The target is a DUF904 domain-containing protein from Bacillaceae.

Target sequence: MTKEELIERLESISSHIDHLEKMVEQKSAQNRHLMVQTMKLREQQLEHSIRKLEISFEEKSCVPATTLSEAI

Starting minibinder: MLARNIRRAVGLAQIIAAGHRNVQRFLAANPGATELRRPIEREHRELVATPRSIQGEWLDAVAAFKRLGLASDDDERAVRSMDGPLSQ

Folding the sequences together gives this model.
Amino acid sequence: MTKEELIERLESISSHIDHLEKMVEQKSAQNRHLMVQTMKLREQQLEHSIRKLEISFEEKSCVPATTLSEAI
Amino acid sequence: MLARNIRRAVGLAQIIAAGHRNVQRFLAANPGATELRRPIEREHRELVATPRSIQGEWLDAVAAFKRLGLASDDDERAVRSMDGPLSQ
Repeated sequence: MTKEELIERLESISSHIDHLEKMVEQKSAQNRHLMVQTMKLREQQLEHSIRKLEISFEEKSCVPATTLSEAI
Repeated sequence: MLARNIRRAVGLAQIIAAGHRNVQRFLAANPGATELRRPIEREHRELVATPRSIQGEWLDAVAAFKRLGLASDDDERAVRSMDGPLSQ
């Protein structure tokens, strides 16, 4: 393999590295966005579940006035 | 040219490995996202294939440049340092 052939091969590899660098940057940004969106959705689902439980506890804790007067 | 491009390739391998570790940590913390595991692992294997191919070509080229006195054992060691990050 000649020196000129080696230089051409290294320049080709450098071009592939340029392309790979862009792919890695794009993939990293996509992964970060996906993880953030997943966490936001999970937080919304958790908040909804907590609100549902709070409503359930309020319904069980609320004693109608008629119930209290019957106790007498 | 040679040393700079070796450093770029090593840096990209490290970024790929760190990104994969971060995604693995995310999946461990979010078991409800289990269906994402297979696509993410497949994408990682595909992403790693390119820098592994580049590493092989670089090792051959560095060996030839060493015979010409235009590269050193330090250059080969730098290319081989991609082995750790690419094994993730």

All structures and effects below come from comparing computer predictions of the complex, not from measurement.

Step 1 makes two mutations in the starting binder, V23Y in helix 1 and L70W in a loop, and predicted binding is reduced. V23 originally rests against target N31 and M35, and L70 against target K3. The variant cannot be placed reliably, so its contacts are unknown. Either aromatic ring may be too bulky, but their effects cannot be separated. The start remains the reference, the best design so far, on which each new variant is built.

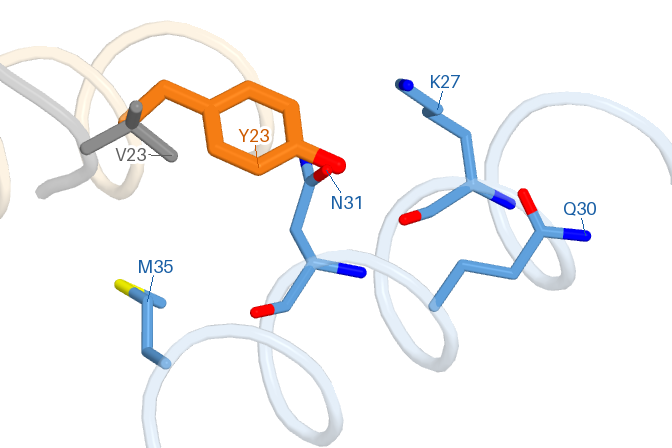
V23Y overlaid on the earlier design's pose, with the old side chain in gray, the new one in orange, and target K27, Q30, N31 and M35 in blue. Here and below, any dashes link polar atoms that lie close in one sampled model; the text goes by what most predictions agree on, which may be fewer bonds.

Step 2, D60L in helix 2, gives a predicted loss. The aspartate only grazes target R9, and the leucine variant has no dependable modelled position. Removing a negative charge near an arginine could matter, but so faint a contact does not explain the result. D60 stays.

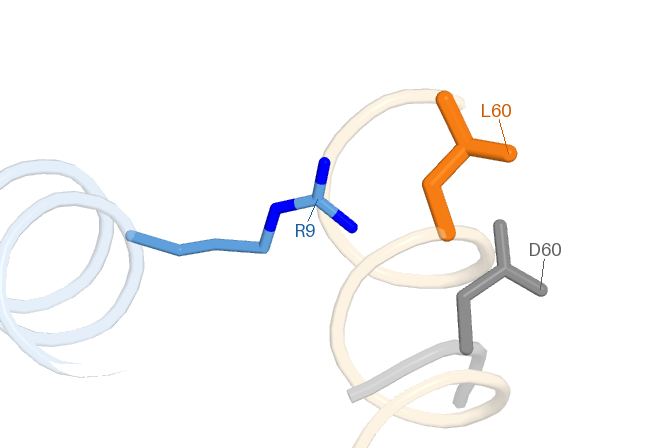
D60L beside target R9.

Step 3 introduces E43N in helix 2, and the modelled interaction gets much stronger. The glutamate forms a salt bridge with target K27. Asparagine gives that up, still lies against K27, and hydrogen-bonds to target Q30 and N31. Its shorter, neutral amide can both donate and accept hydrogen bonds, which probably suits this polar patch. Elsewhere, binder N5, P39 and E46 gain contact with target I17, L34 and K27 respectively, while binder I54 loses target I17. This variant becomes the reference.

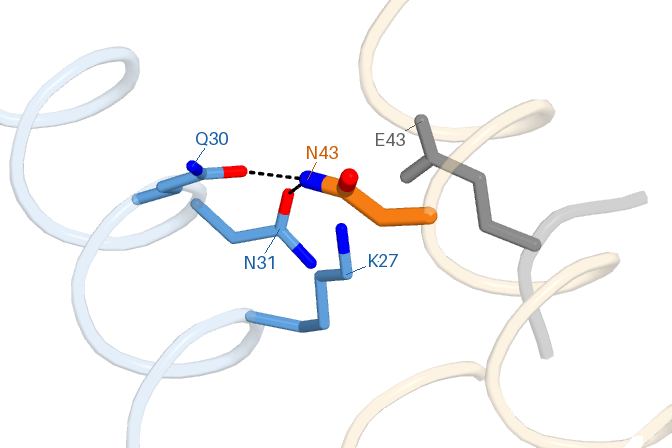
E43N with target K27, Q30 and N31.

In step 4, I40A in helix 2 leaves predicted binding about the same. Isoleucine and alanine both just brush target N31, so the larger side chain seems to contribute little here. The reference keeps I40.

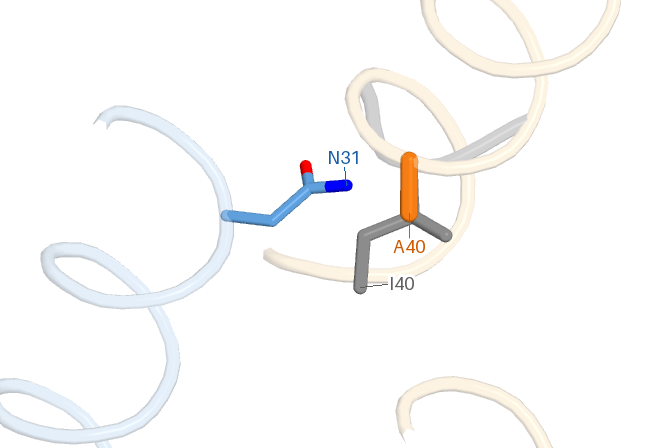
I40A near target N31.

Step 5 places F26R in helix 1, and the modelled interaction weakens. Phenylalanine lies across target M35, T38 and M39, whereas arginine hardly reaches M35. Binder L36 picks up target M35, but binder V23 loses it, and the hydrogen bond from binder N30 to target R42 disappears. A charged, flexible side chain is probably a poor substitute for a flat nonpolar ring against these methionines. F26 is retained.

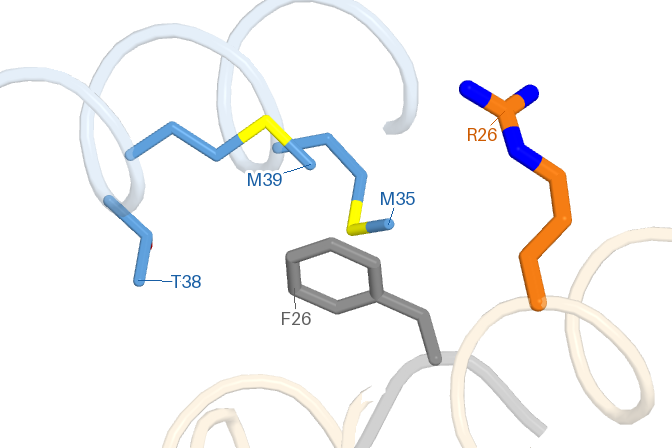
F26R with target M35, T38 and M39.

Step 6, W58L in helix 2, brings a predicted gain. Tryptophan contacts target I13 and I17, and leucine keeps only I13. However, binder I54 now settles against target I17 and L20, and binder N5 hydrogen-bonds to the backbone of target L10. The smaller side chain may let its neighbours fit the target helix better while keeping the site nonpolar. L58 joins N43 in the reference.

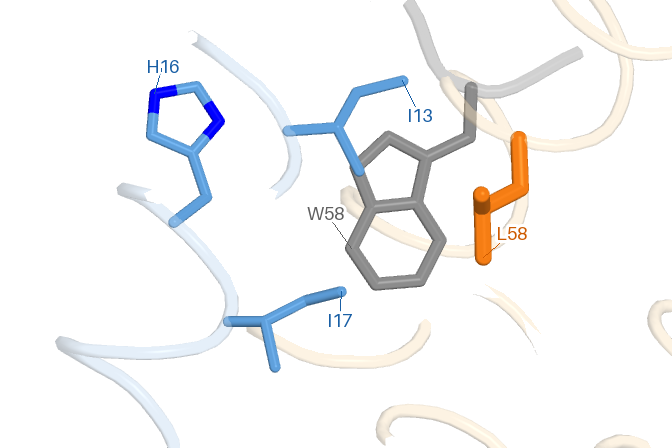
W58L with target I13, H16 and I17.

With L36S in helix 2, step 7 produces no clear predicted change. Leucine sits against target L34 and T38, while serine makes a hydrogen bond to T38 instead. The polar contact may roughly repay the lost packing. The mutation is not carried forward.

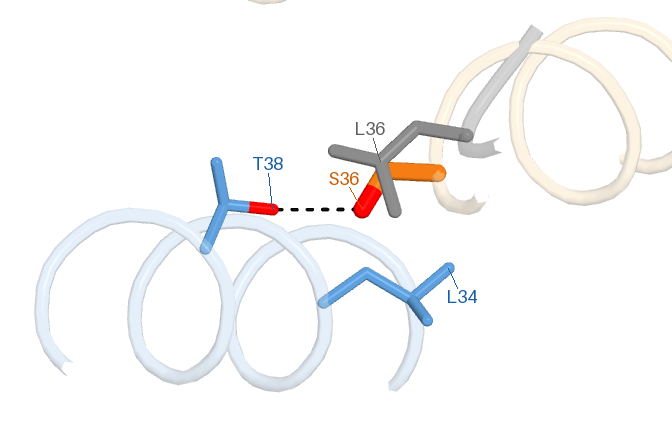
L36S beside target L34 and T38.

Step 8 combines L36Q and D60Q, both in helix 2, and the modelled interaction holds level. Q36 keeps target L34 but loses T38, and Q60 skims target R9 as the aspartate does. Binder N30 gains target T38 and binder I40 gains target L34, perhaps compensating. The charge at position 60 appears dispensable here, which cautions against a purely electrostatic reading of step 2. Neither mutation is kept.

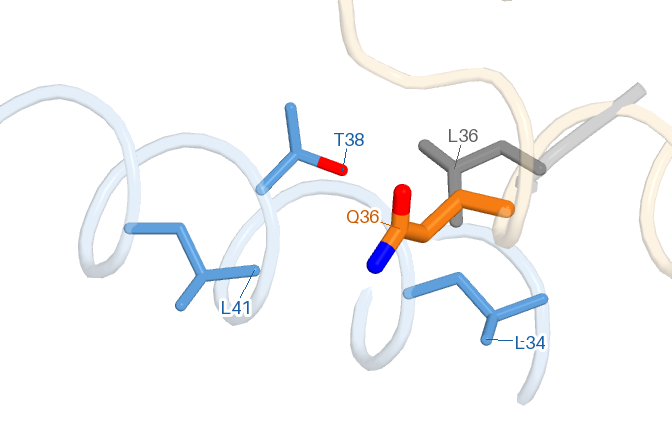
L36Q with target L34, T38 and L41.

Step 9 makes Q24R in helix 1, and predicted binding is essentially unchanged. Neither side chain has a lasting contact with the target, so the added charge presumably finds no partner. The reference stands.

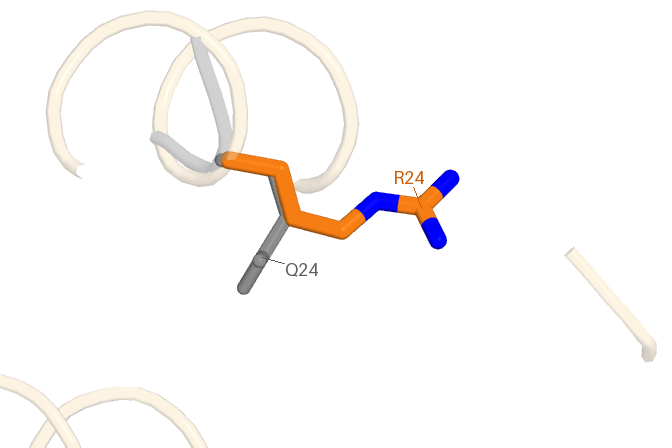
Q24R, with no target residue close enough to draw.

Step 10, F65A in helix 2, yields neither a predicted gain nor a loss. The ring covers target L6 and L10, while alanine scarcely meets L6. Binder A64 gains target M1, and binder N5 loses target I13. A residue can evidently sit in the interface and still matter little to the prediction. F65 stays in the reference.

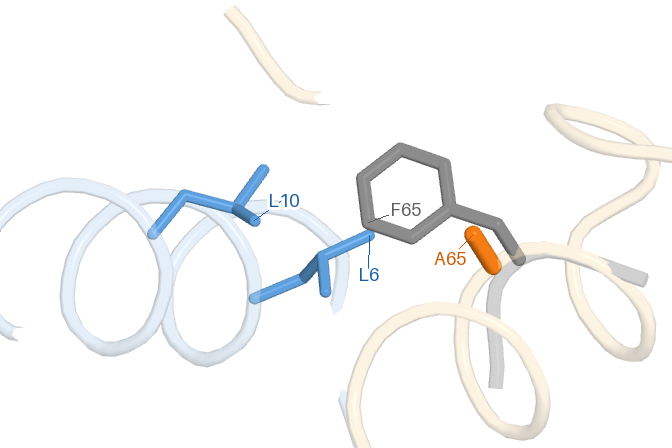
F65A with target L6 and L10.

Step 11 pairs F26I in helix 1 with A61Y in helix 2, and the result is a predicted loss. I26 keeps target M35 but gives up T38 and M39. A61 only grazes target L10 and I13, whereas tyrosine presses against both, as well as L6 and R9. Binder N30 gains target M39, and binder G32 and A33 engage target R42. Meanwhile, binder M1 and V23 lose target E11 and N31 respectively, and binder N5 loses its hydrogen bond to the target backbone. The missing ring at 26, crowding at 61, or both could be responsible. The pair is dropped.

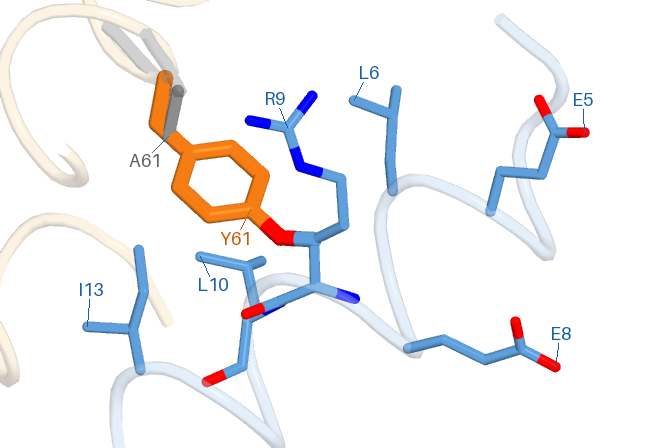
A61Y with target E5, L6, E8, R9, L10 and I13.

In step 12, F65M leaves the modelled interaction about as strong as before. Methionine maintains the contact with target L6 but not with L10. Together with the alanine variant, this suggests that this end of helix 2 does not need an aromatic ring. The reference is unaltered.

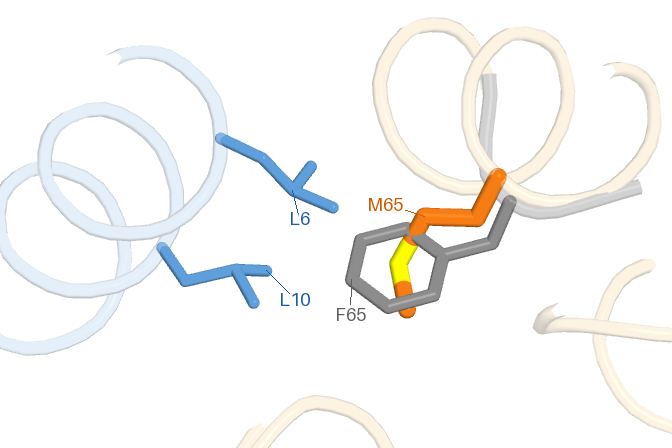
F65M with target L6 and L10.

Step 13 tests D60W, with no appreciable effect on predicted binding. Where aspartate only brushes target R9, tryptophan spreads over target M1, L6 and R9. Extra packing near the target's N-terminus seems to earn little, and D60 stays. Since this large nonpolar residue is tolerated, hydrophobicity alone is unlikely to explain the D60L result, although that came from an earlier reference.

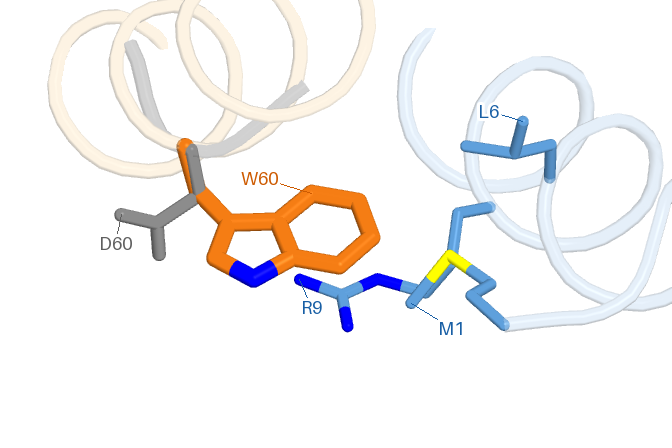
D60W with target M1, L6 and R9.

Step 14 puts L47T in helix 2, and predicted binding is reduced. Leucine nestles against target M23, V24 and K27, while threonine makes only glancing contact with target L20, M23 and K27. Shorter and more polar, it probably cannot fill this largely nonpolar site, and its β-branched shape is also less suited to a helix. L47 is retained.

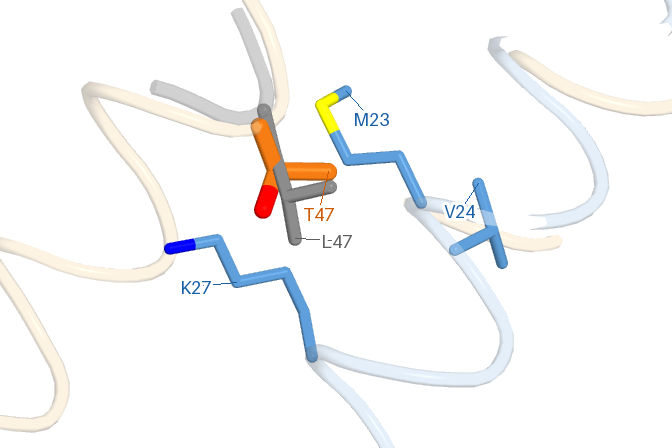
L47T with target M23, V24 and K27.

Step 15 joins F26W in helix 1 with L68I in helix 2, and predicted binding stays much the same. Tryptophan covers target M35, T38 and M39 just as phenylalanine does, and residue 68 remains at the fringe of target L6. Binder L36 gains target M35 while binder V23 loses target N31. Set beside the arginine and isoleucine variants, this is consistent with a preference for an aromatic ring at 26. Neither mutation is adopted.

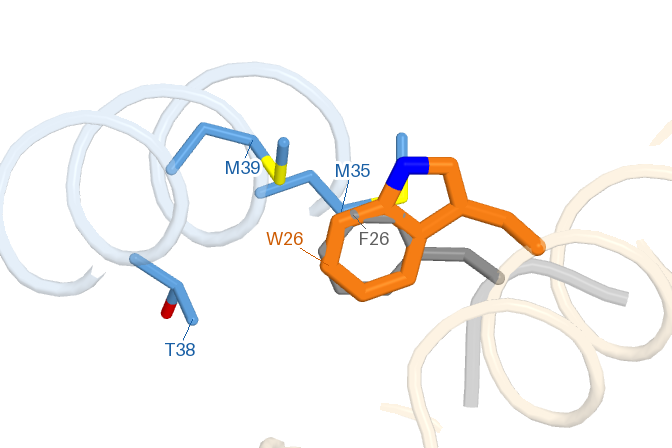
F26W with target M35, T38 and M39.

Step 16, L68V, makes no real difference to the modelled interaction. Leucine has only a marginal contact with target L6, and valine has no persistent contact at all, so there is apparently little to lose. The reference keeps L68.

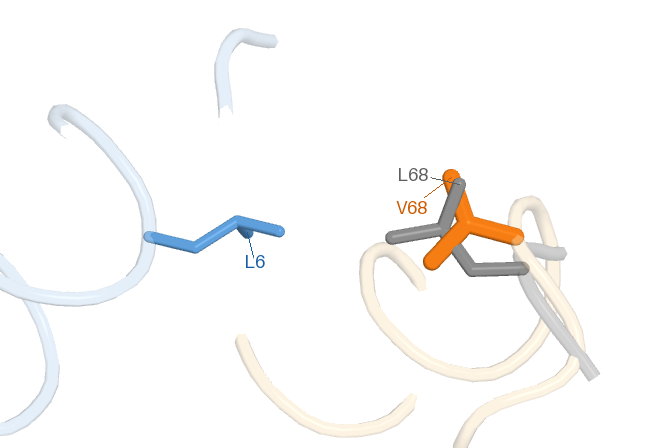
L68V near target L6.

Step 17 makes P39V and P51A, both in helix 2, and predicted binding is improved. Valine rests on target L34 as the proline does, and alanine touches target L20 more lightly than P51. Elsewhere, binder I16, N30 and L36 gain packing with target L20, R42 and M35 respectively, while binder V23 loses target N31. Proline lacks the backbone NH needed for helical hydrogen bonding, so a more regular helix may explain the predicted gain, though neither mutation can be credited alone. Both are carried forward.

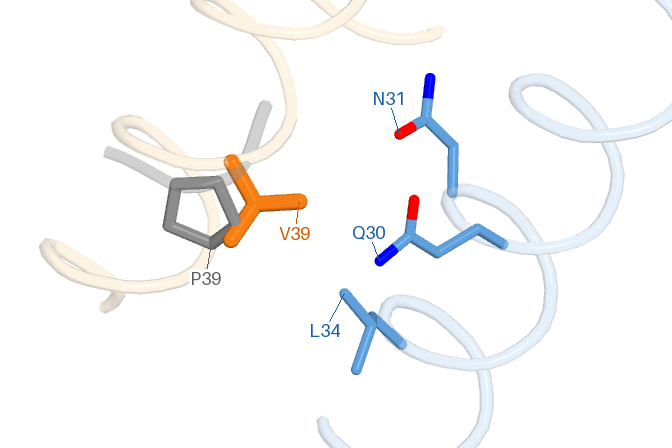
P39V with target Q30, N31 and L34.

The best design overall carries P39V, E43N, P51A and W58L. Its interface is modelled with confidence, and its predicted gain over the start is large.

Final sequence: MLARNIRRAVGLAQIIAAGHRNVQRFLAANPGATELRRVIERNHRELVATARSIQGELLDAVAAFKRLGLASDDDERAVRSMDGPLSQ

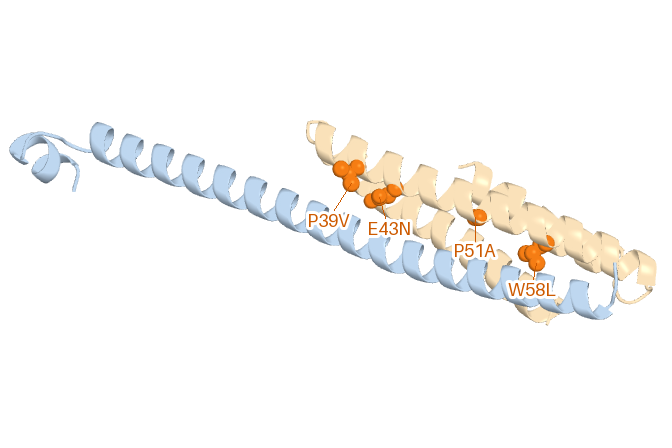
The whole final complex, with the target in pale blue, the binder in pale orange, and the side chains that differ from the start as orange spheres.

The predictions favor a binder that follows the target's long helical face with matching chemistry. Binder L12, I16, L47, I54 and L58 supply aliphatic side chains along the nonpolar stripe of target I13, I17, L20, M23 and V24. Leucine is preferred to threonine at 47 and to tryptophan at 58. Binder position 43 does better with asparagine than glutamate, hydrogen-bonding to target K27, Q30 and N31 while binder E46 provides the salt bridge to K27. Position 26 appears to want an aromatic ring over target M35, T38 and M39.

Other polar contacts are modelled but untested by mutation: binder R8 pairs with target D18 and E21, and binder N5, N30 and E57 hydrogen-bond to the target's L10 backbone, R42 and H16 respectively. Binder positions 24, 36, 40, 65 and 68 tolerate the substitutions tried, without a predicted gain.

The predictions argue against arginine at 26, threonine at 47 and, for unclear reasons, leucine at 60, as well as the pairs V23Y with L70W and F26I with A61Y. They favor a helix 2 in which the prolines at 39 and 51 are replaced together.